Designing an antibody Fv against endoribonuclease YbeY

The target is bacterial YbeY: MGKVNFEITTTALKGTLPRVPFENIKRKILGDSYDLSLVLIGDTLGKRLNKEHKNKNAPTNVLSFPLAKSEGEIFLNVRRAQRDARKFGHTPHEHVAFLFIHGCLHLKGFAHSRKMEEEEELLLKKLLK

The starting Fv is: VH: QVQLVQSGAEVKKPGSSVKVSCKASGYSFNFRPNHWVRQAPGQGLEWMGWILPLIDHAQYNEKFKGRVTITADKSTSTAYMELSSLRSEDTAVYYCARRHRGGTYWGQGTTVTVSS VL: DIQMTQSPSSLSASVGDRVTITCKASQNIYNKTAWYQQKPGKAPKSLISSASNLASGVPSRFSGSGSGTDFTLTISSLQPEDFATYFCQQYLISPWTFGQGTKVEIK

Here is the predicted structure of the unmutated complex.
């Protein structure tokens, strides 16, 4: 089994980690050697990030930062993603996974496009069972 | 190539404050958490808090109950940890640390001695 | 907070011995544990991450295993330079928490 360069950080000291298969999703999209850090944030931090880093290509609940060729950072507002899931026809679990897939595809080099949307749908079905 | 270089040792009196610096190089300082961990003589490792410099957000171990402040200067890639109302039990080596490529990189440590 | 309980607190062994140190997490941390070696007066040094992944430059006599709540560090053939204190850690969620340490003394 190869080494998977993947870290998760939560900003809530007493929060529970979502049961999304983040590591498997990261491995399938970015590979083992891509150095990914995922930071789980809330609404206050999410608003601050969006203000300071007005990324025109990111949904408000997830932000991706390519830091080097094989290094990146994703910020994901889990509770907001869960609250917004219904708008996207997703369960809360599915929508958190969807946003993480979205972030990973951006780091892989996808631009907002029909091809990216098709890839997101396929991966959501495949990686959530 | 990740390197964390800390400020020098300090001797402090009870009731005063200490501010330790940690200058980072070899990675993207702003985008990943920087952690502070201390170790009292003969004791284990104790997490104090972390900062995400990108948005100036810090979280602290409740044990310190507002005595610790962690800040960052993005322009110099330097994190700071300040501990106030020092007591003799705060005598320890203070480390900054950062996760990178599946490992943890540690500063060399800053010895803070609190004695009257 | 996730508690990490390390065992034993100290041990004595001879050069060439197999040494095993265990660490138990108070809840599932998947494979998000690391092991560190620390010598007197020095910062901790990474040995293992993700429960079993050997850090760069660490001799192959060191290995890690486990998942969930039970984790093990093994030194297959103890060398004189392995005299040190060893710590486990969880890094799944903040706050980081560490085992209390295992001092390995060479007879």
């Amino acid at each position: 089994m190869g080494k998977v360069n993947f870290e998760i950080t939560t900003t809530a000291l007493k929060g529970t980690l979502p049961r999304v298969p983040f590591e498997n999703i990261k491995r399938k999209i970015l590979g083992d050697s891509y150095d990914l850090s995922l930071v789980l944030i809330g609404d206050t931090l999410g608003k601050r990030l969006n203000k300071e880093h007005k990324n025109k290509n990111a949904p408000t609940n997830v932000l991706s930062f390519p830091l080097a060729k094989s290094e990146g950072e994703i910020f994901l507002n889990v509770r907001r993603a869960q609250r917004d899931a219904r708008k996207f026809g997703h369960t809360p679990h599915e929508h958190v996974a969807f946003l993480f897939i979205h972030g990973c595809l951006h780091l892989k080099g996808f631009a907002h496009s029909r091809k990216m949307e098709e890839e997101e749908e396929l991966l959501l079905k495949k990686l959530l069972k | 190539q990740v390197q964390l270089v800390q400020s020098g040792a300090e001797v402090k009196k009870p009731g005063s404050s200490v501010k330790v610096s940690c200058k980072a190089s070899g990675y993207s300082f702003n985008f990943r958490p920087n952690h502070w961990v201390r170790q009292a003589p003969g004791q284990g490792l104790e997490w104090m808090g972390w900062i995400l410099p990108l948005i100036d957000h810090a979280q602290y171990n409740e044990k310190f109950k507002g005595r610790v402040t962690i800040t960052a200067d993005k322009s110099t890639s330097t994190a700071y940890m300040e501990l106030s109302s020092l007591r003799s039990e705060d005598t320890a080596v203070y480390y900054c640390a950062r996760r990178h490529r599946g490992g943890t990189y540690w500063g060399q440590g800053t010895t803070v001695t609190v004695s009257s | 907070d996730i508690q990490m309980t390390q065992s034993p607190s100290s041990l004595s062994a001879s050069v060439g011995d197999r040494v095993t140190i265990t660490c138990k997490a108070s809840q599932n941390i998947y494979n998000k544990t690391a092991w560190y070696q620390q010598k007197p007066g020095k910062a901790p040094k990474s040995l293992i991450s993700s429960a079993s992944n050997l850090a760069s430059g660490v001799p192959s006599r060191f290995s890690g295993s486990g998942s969930g709540t039970d984790f093990t560090l093994t030194i297959s053939s103890l060398q004189p330079e392995d005299f040190a204190t060893y710590f486990c850690q969880q890094y799944l969620i903040s706050p980081w928490t560490f085992g209390q340490g295992t001092k390995v003394e060479i007879k």

The site spans target strands carrying E7, T9, D35, F65, E73 and F75, and a helix carrying L45, R48 and L49. Binder residues are prefixed H: (heavy) or L: (light) and numbered sequentially along each chain; unprefixed residues are the target's. All structures and binding effects here are computed, not measured. The baseline is the best design so far, initially the starting Fv.

Trial 1 is H:F31->M + H:R32->M + L:I93->S. H:F31 rests on F65 and L67, and L:I93 on T10. H:R32 forms salt bridges with D35, E71 and E73 and hydrogen bonds to the D35 and G72 backbones. The combination makes for a far worse predicted binder. The pose shifts, and H:M31 keeps its partners while the other replacements only graze the target. Losing a positive charge beside acidic residues is the likeliest cause.

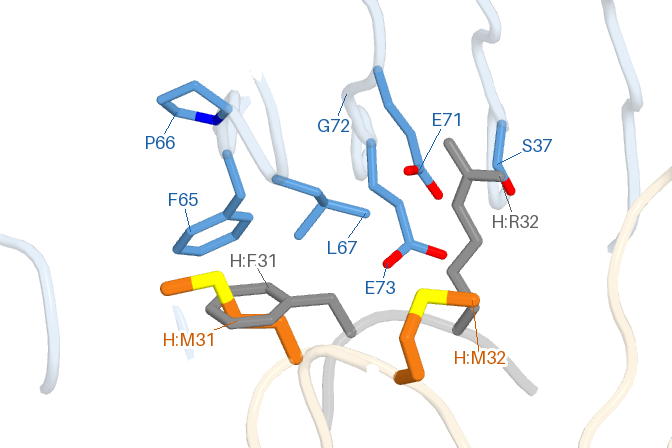
H:R32->M and H:F31->M near F65, L67, E71 and E73, with old side chains gray, new ones orange and target residues blue. Only one of the repeated predictions is pictured each time, with dashes for its possible hydrogen bonds; some don't hold up in repeat predictions, and the text doesn't count them.

Trial 2 is H:R32->K + H:L52->P + H:Q59->F. H:R32 faces the acidic cluster, H:L52 lies against F75, and H:Q59 hydrogen-bonds to the T11 backbone. The set appears highly detrimental to predicted binding. In a shifted pose, H:K32 bridges only to D35, H:P52 leaves F75, and H:F59 contacts T11 and L45. Lysine may lack arginine's spread of hydrogen-bond donors, though proline could also distort CDR-H2.

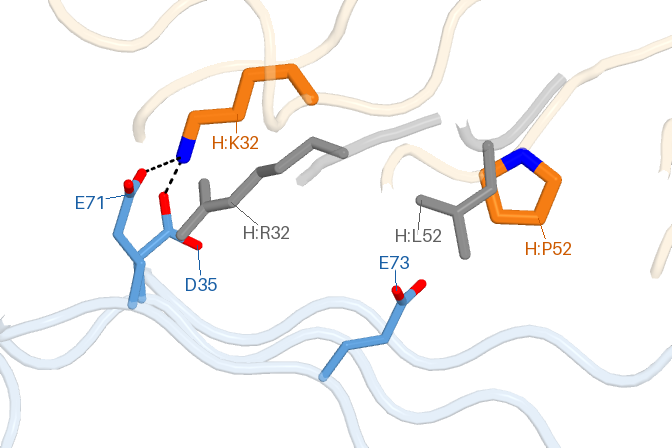
H:R32->K and H:L52->P near D35, E71 and E73, with the old binder overlaid on the new pose.

Trial 3 is H:L54->D + H:I55->F + H:D56->G. H:L54 touches L49, F65 and F75; H:I55 touches L45, R48 and L49; H:D56 brushes R48. With these mutations, the modelled complex seems far more loosely bound. H:D54 finds no stable partner, and H:F55 loses L45. A carboxylate probably suits this hydrophobic patch poorly, but the other mutations may contribute.

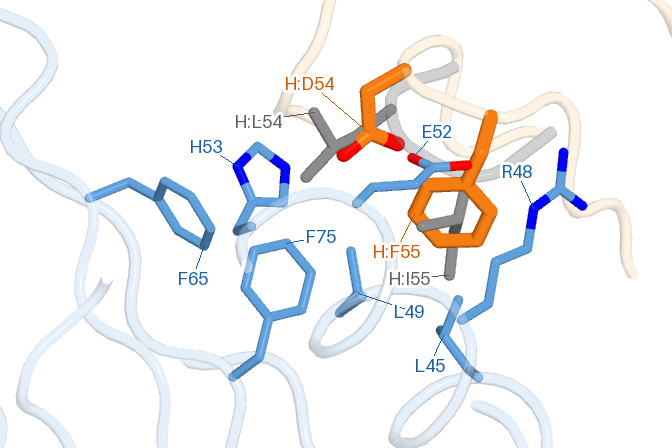
H:I55->F and H:L54->D among L45, L49, F65 and F75.

Trial 4 is L:Y91->F + L:L92->K + L:I93->L. The old residues respectively skim E7 and I8, contact L17, and contact T10. The predicted outcome against the baseline is a wash. L:K92 and L:L93 make no lasting contact, suggesting that these CDR-L3 side chains contribute little.

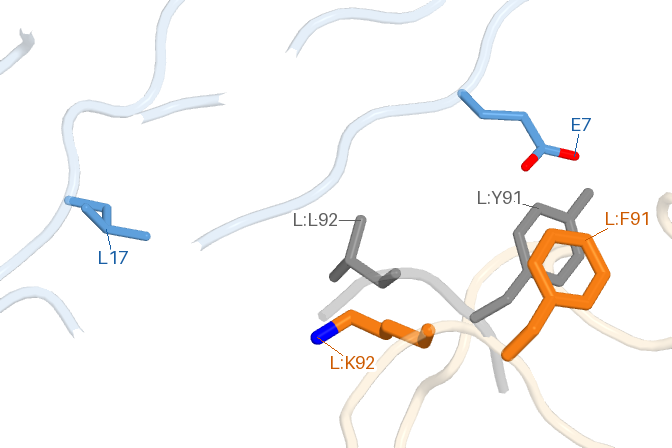
L:Y91->F and L:L92->K with E7 and L17.

Trial 5 is L:Y30->H, at a tyrosine that grazes L17. This binder is predicted to roughly match the baseline. Histidine has no consistent partner, but there was probably little to lose.

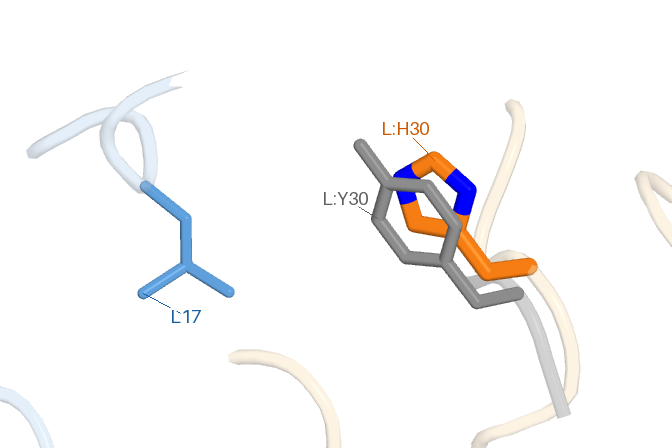
L:Y30->H with L17.

Trial 6 is H:R101->K. The arginine lies against D35, and its backbone hydrogen-bonds to K3. Predicted recognition of the target is essentially intact. Lysine loses the hydrogen bond but stays on D35, so either long, basic side chain seems adequate.

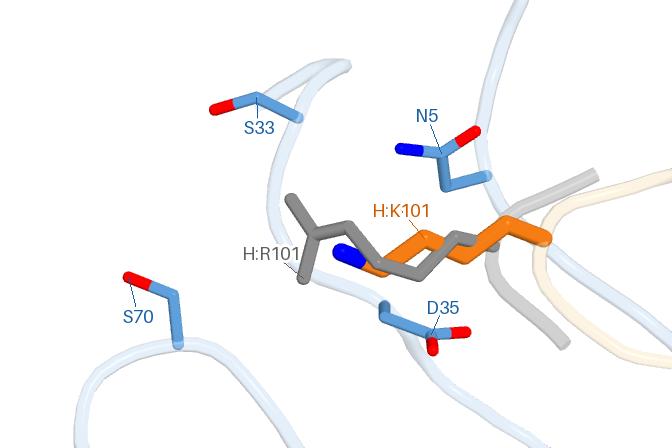
H:R101->K with N5, S33, D35 and S70.

Trial 7 is H:R32->E + L:Y30->V + L:K32->F. H:R32 pairs with the acidic cluster, L:Y30 brushes L17, and L:K32 forms a salt bridge with E23. Together they make for a far worse predicted binder. No reliable pose emerges, so new contacts cannot be read. Repulsion between glutamate and the cluster is plausible, as is the cost of removing the E23 bridge.

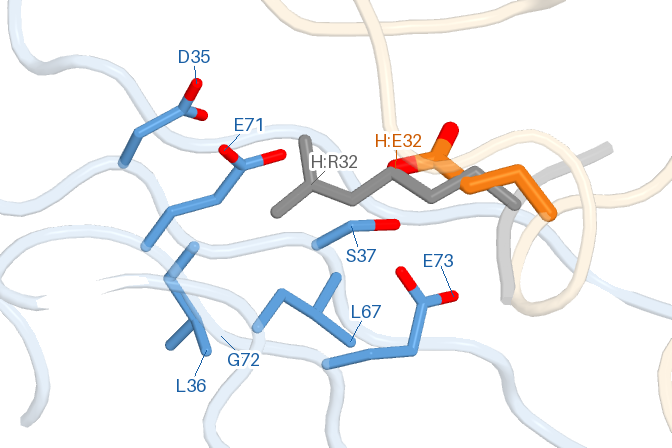
H:R32->E with D35, E71 and E73.

Trial 8 is H:F31->Y + H:L52->S + L:S49->H. H:F31 contacts F65 and L67, H:L52 contacts F75, and the framework residue L:S49 has no regular partner. The set appears detrimental to predicted binding. H:Y31 keeps only L67, H:S52 and L:H49 scarcely reach the target, and H:R32 loses G72 and E73. Small, polar serine may leave the hydrophobic surface poorly covered.

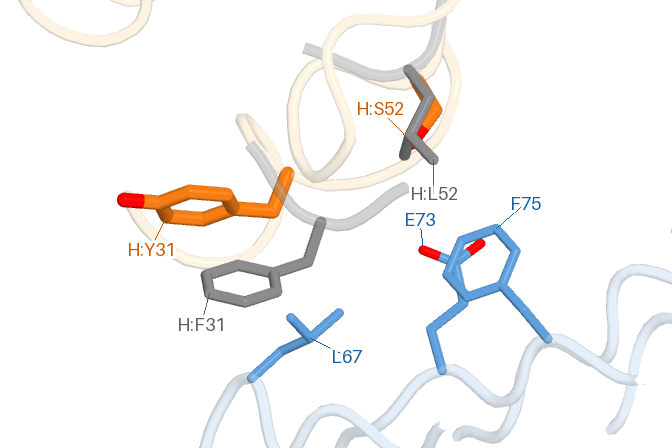
H:F31->Y and H:L52->S near L67, E73 and F75, with the old binder overlaid on the new pose.

Trial 9 is H:I55->T. The isoleucine sits on L45, R48 and L49, with a backbone hydrogen bond to R48. With threonine, the modelled complex seems much more loosely bound. These contacts survive, but H:R32 loses its backbone hydrogen bonds to D35 and G72. A shorter, polar side chain may fit the target's leucines poorly and unsettle the wider interface.

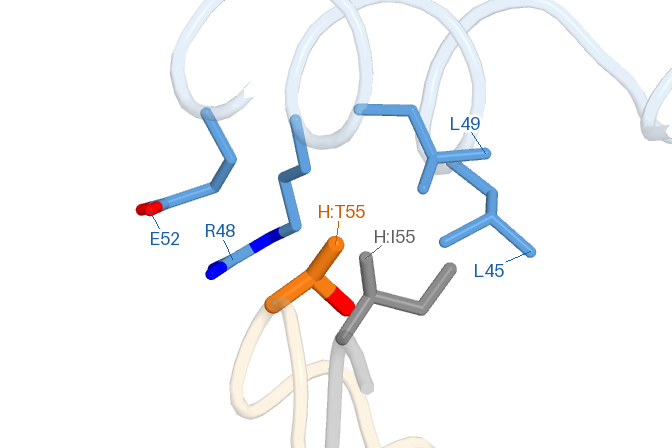
H:I55->T with L45, R48, L49 and E52.

Trial 10 is H:L54->I, where leucine meets L49, F65 and F75. The predicted outcome is a wash relative to the baseline. Isoleucine trades those partners for H53. Given the aspartate in trial 3, hydrophobic character may matter more here than exact shape.

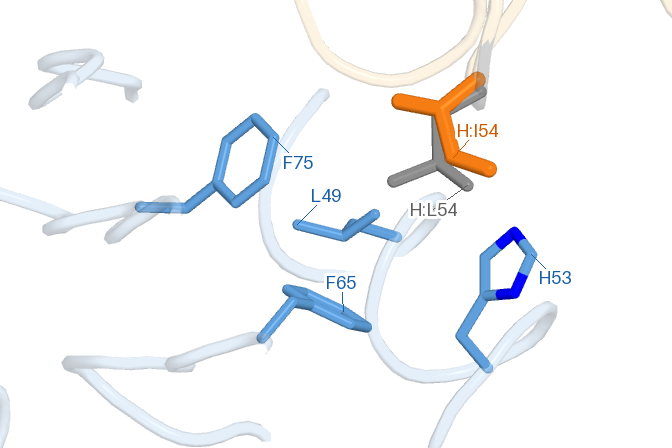
H:L54->I with L49, H53, F65 and F75.

Trial 11 is L:Y30->L, again at the tyrosine beside L17. This binder is expected to perform about like the baseline, which remains the starting Fv. Leucine also just skims L17, consistent with a peripheral position.

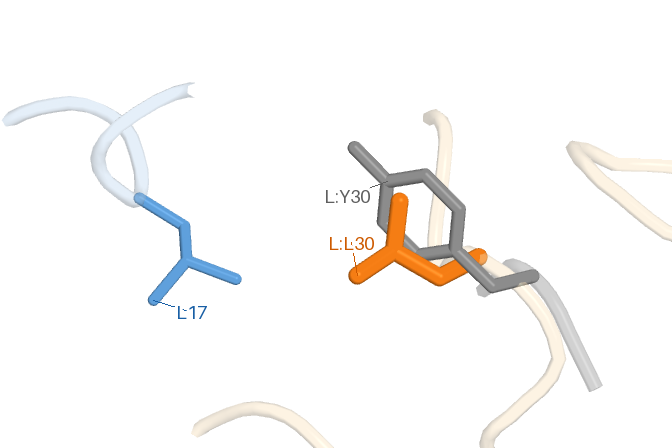
L:Y30->L with L17.

Trial 12 is H:I55->L, at the isoleucine on L45, R48 and L49. Predicted recognition is better, and this variant becomes the baseline. Leucine keeps the same partners and backbone hydrogen bond, while H:R32 loses its E71 salt bridge and H:L54 loses L49. The contacts do not explain the gain; perhaps branching farther from the backbone fits the helix better.

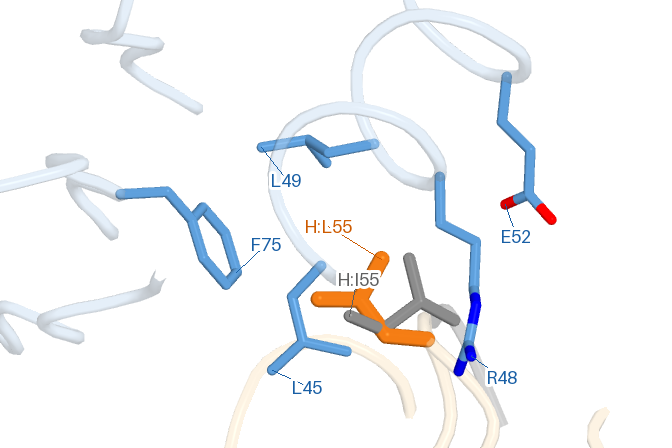
H:I55->L with L45, R48, L49 and F75.

Trial 13 adds H:F31->Y + H:L52->I + L:N53->S. In this baseline, H:F31 touches F65, L67 and E73, H:L52 grazes V39 and F75, and L:N53 touches K3. The combination makes for a better predicted binder and becomes the baseline. H:Y31 and L:S53 keep their partners, H:I52 settles on V39, H:L54 gains L49 and F65, and the H:D56 backbone hydrogen-bonds to R48. Tyrosine also appeared in trial 8, so hydrophobic packing at H:52 may be the difference, though no mutation is isolated.

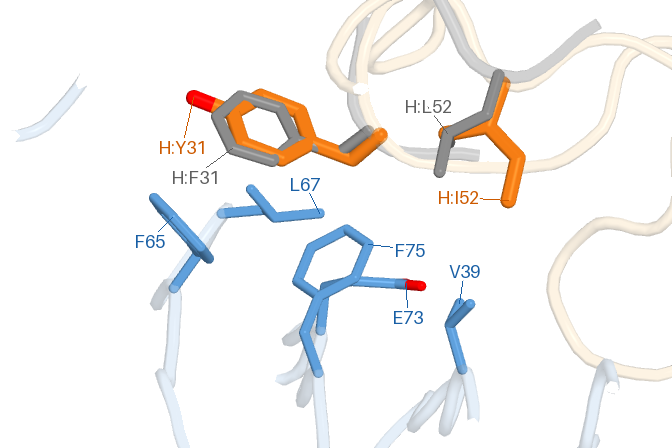
H:F31->Y and H:L52->I with V39, F65, L67, E73 and F75.

Trial 14 is H:R32->K + H:L55->W + H:R99->H. H:R32 bridges to D35 and E73, H:L55 rests on L45, L49 and F75, and H:R99 bridges to E7. The set appears strongly detrimental to predicted binding, so the baseline stands. The pose shifts: H:W55 additionally reaches E52, L63 and F65, but H:K32 bridges only to E71 and H:H99 hardly meets E7. Broader packing apparently cannot offset weakened charge pairing, and tryptophan's bulk may itself displace the binder.

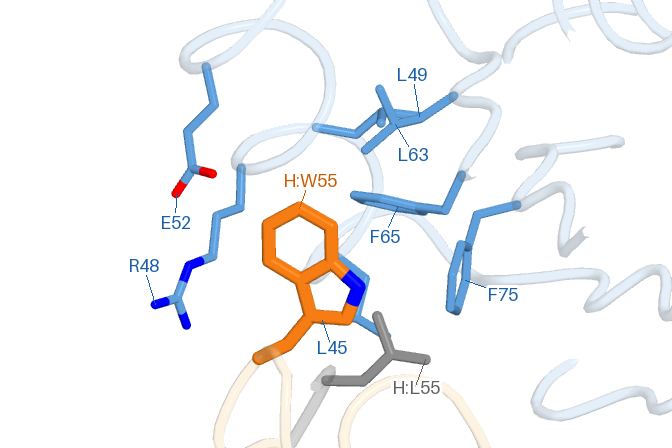
H:L55->W among L45, L49, E52, L63, F65 and F75.

The best design carries H:I55->L + H:F31->Y + H:L52->I + L:N53->S. It has a confidently modelled interface and is predicted to bind far better than the start.

Its sequence is: VH: QVQLVQSGAEVKKPGSSVKVSCKASGYSFNYRPNHWVRQAPGQGLEWMGWIIPLLDHAQYNEKFKGRVTITADKSTSTAYMELSSLRSEDTAVYYCARRHRGGTYWGQGTTVTVSS VL: DIQMTQSPSSLSASVGDRVTITCKASQNIYNKTAWYQQKPGKAPKSLISSASSLASGVPSRFSGSGSGTDFTLTISSLQPEDFATYFCQQYLISPWTFGQGTKVEIK

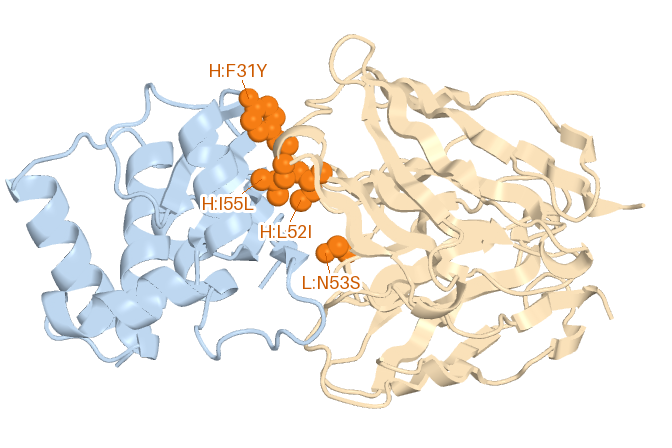
The final complex, with the target pale blue, the binder pale orange and the side chains that differ from the start as orange spheres.

The predictions favor a binder that combines charge pairing with hydrophobic packing. They favor arginine at H:32, facing D35, E71 and E73: every variant replacing it fares far worse, although each also carries other mutations. The best design also keeps H:R99 opposite E7 and L:K32 opposite E23.

On the hydrophobic surface, they favor leucine at H:55 against L45 and L49, leucine or isoleucine at H:54, isoleucine at H:52 against V39, and an aromatic ring at H:31 over F65 and L67. L:30, L:91 through L:93, and H:101 tolerate conservative or peripheral changes. The predictions argue against threonine at H:55 and, less directly, against aromatic bulk there, aspartate at H:54, and serine or proline at H:52.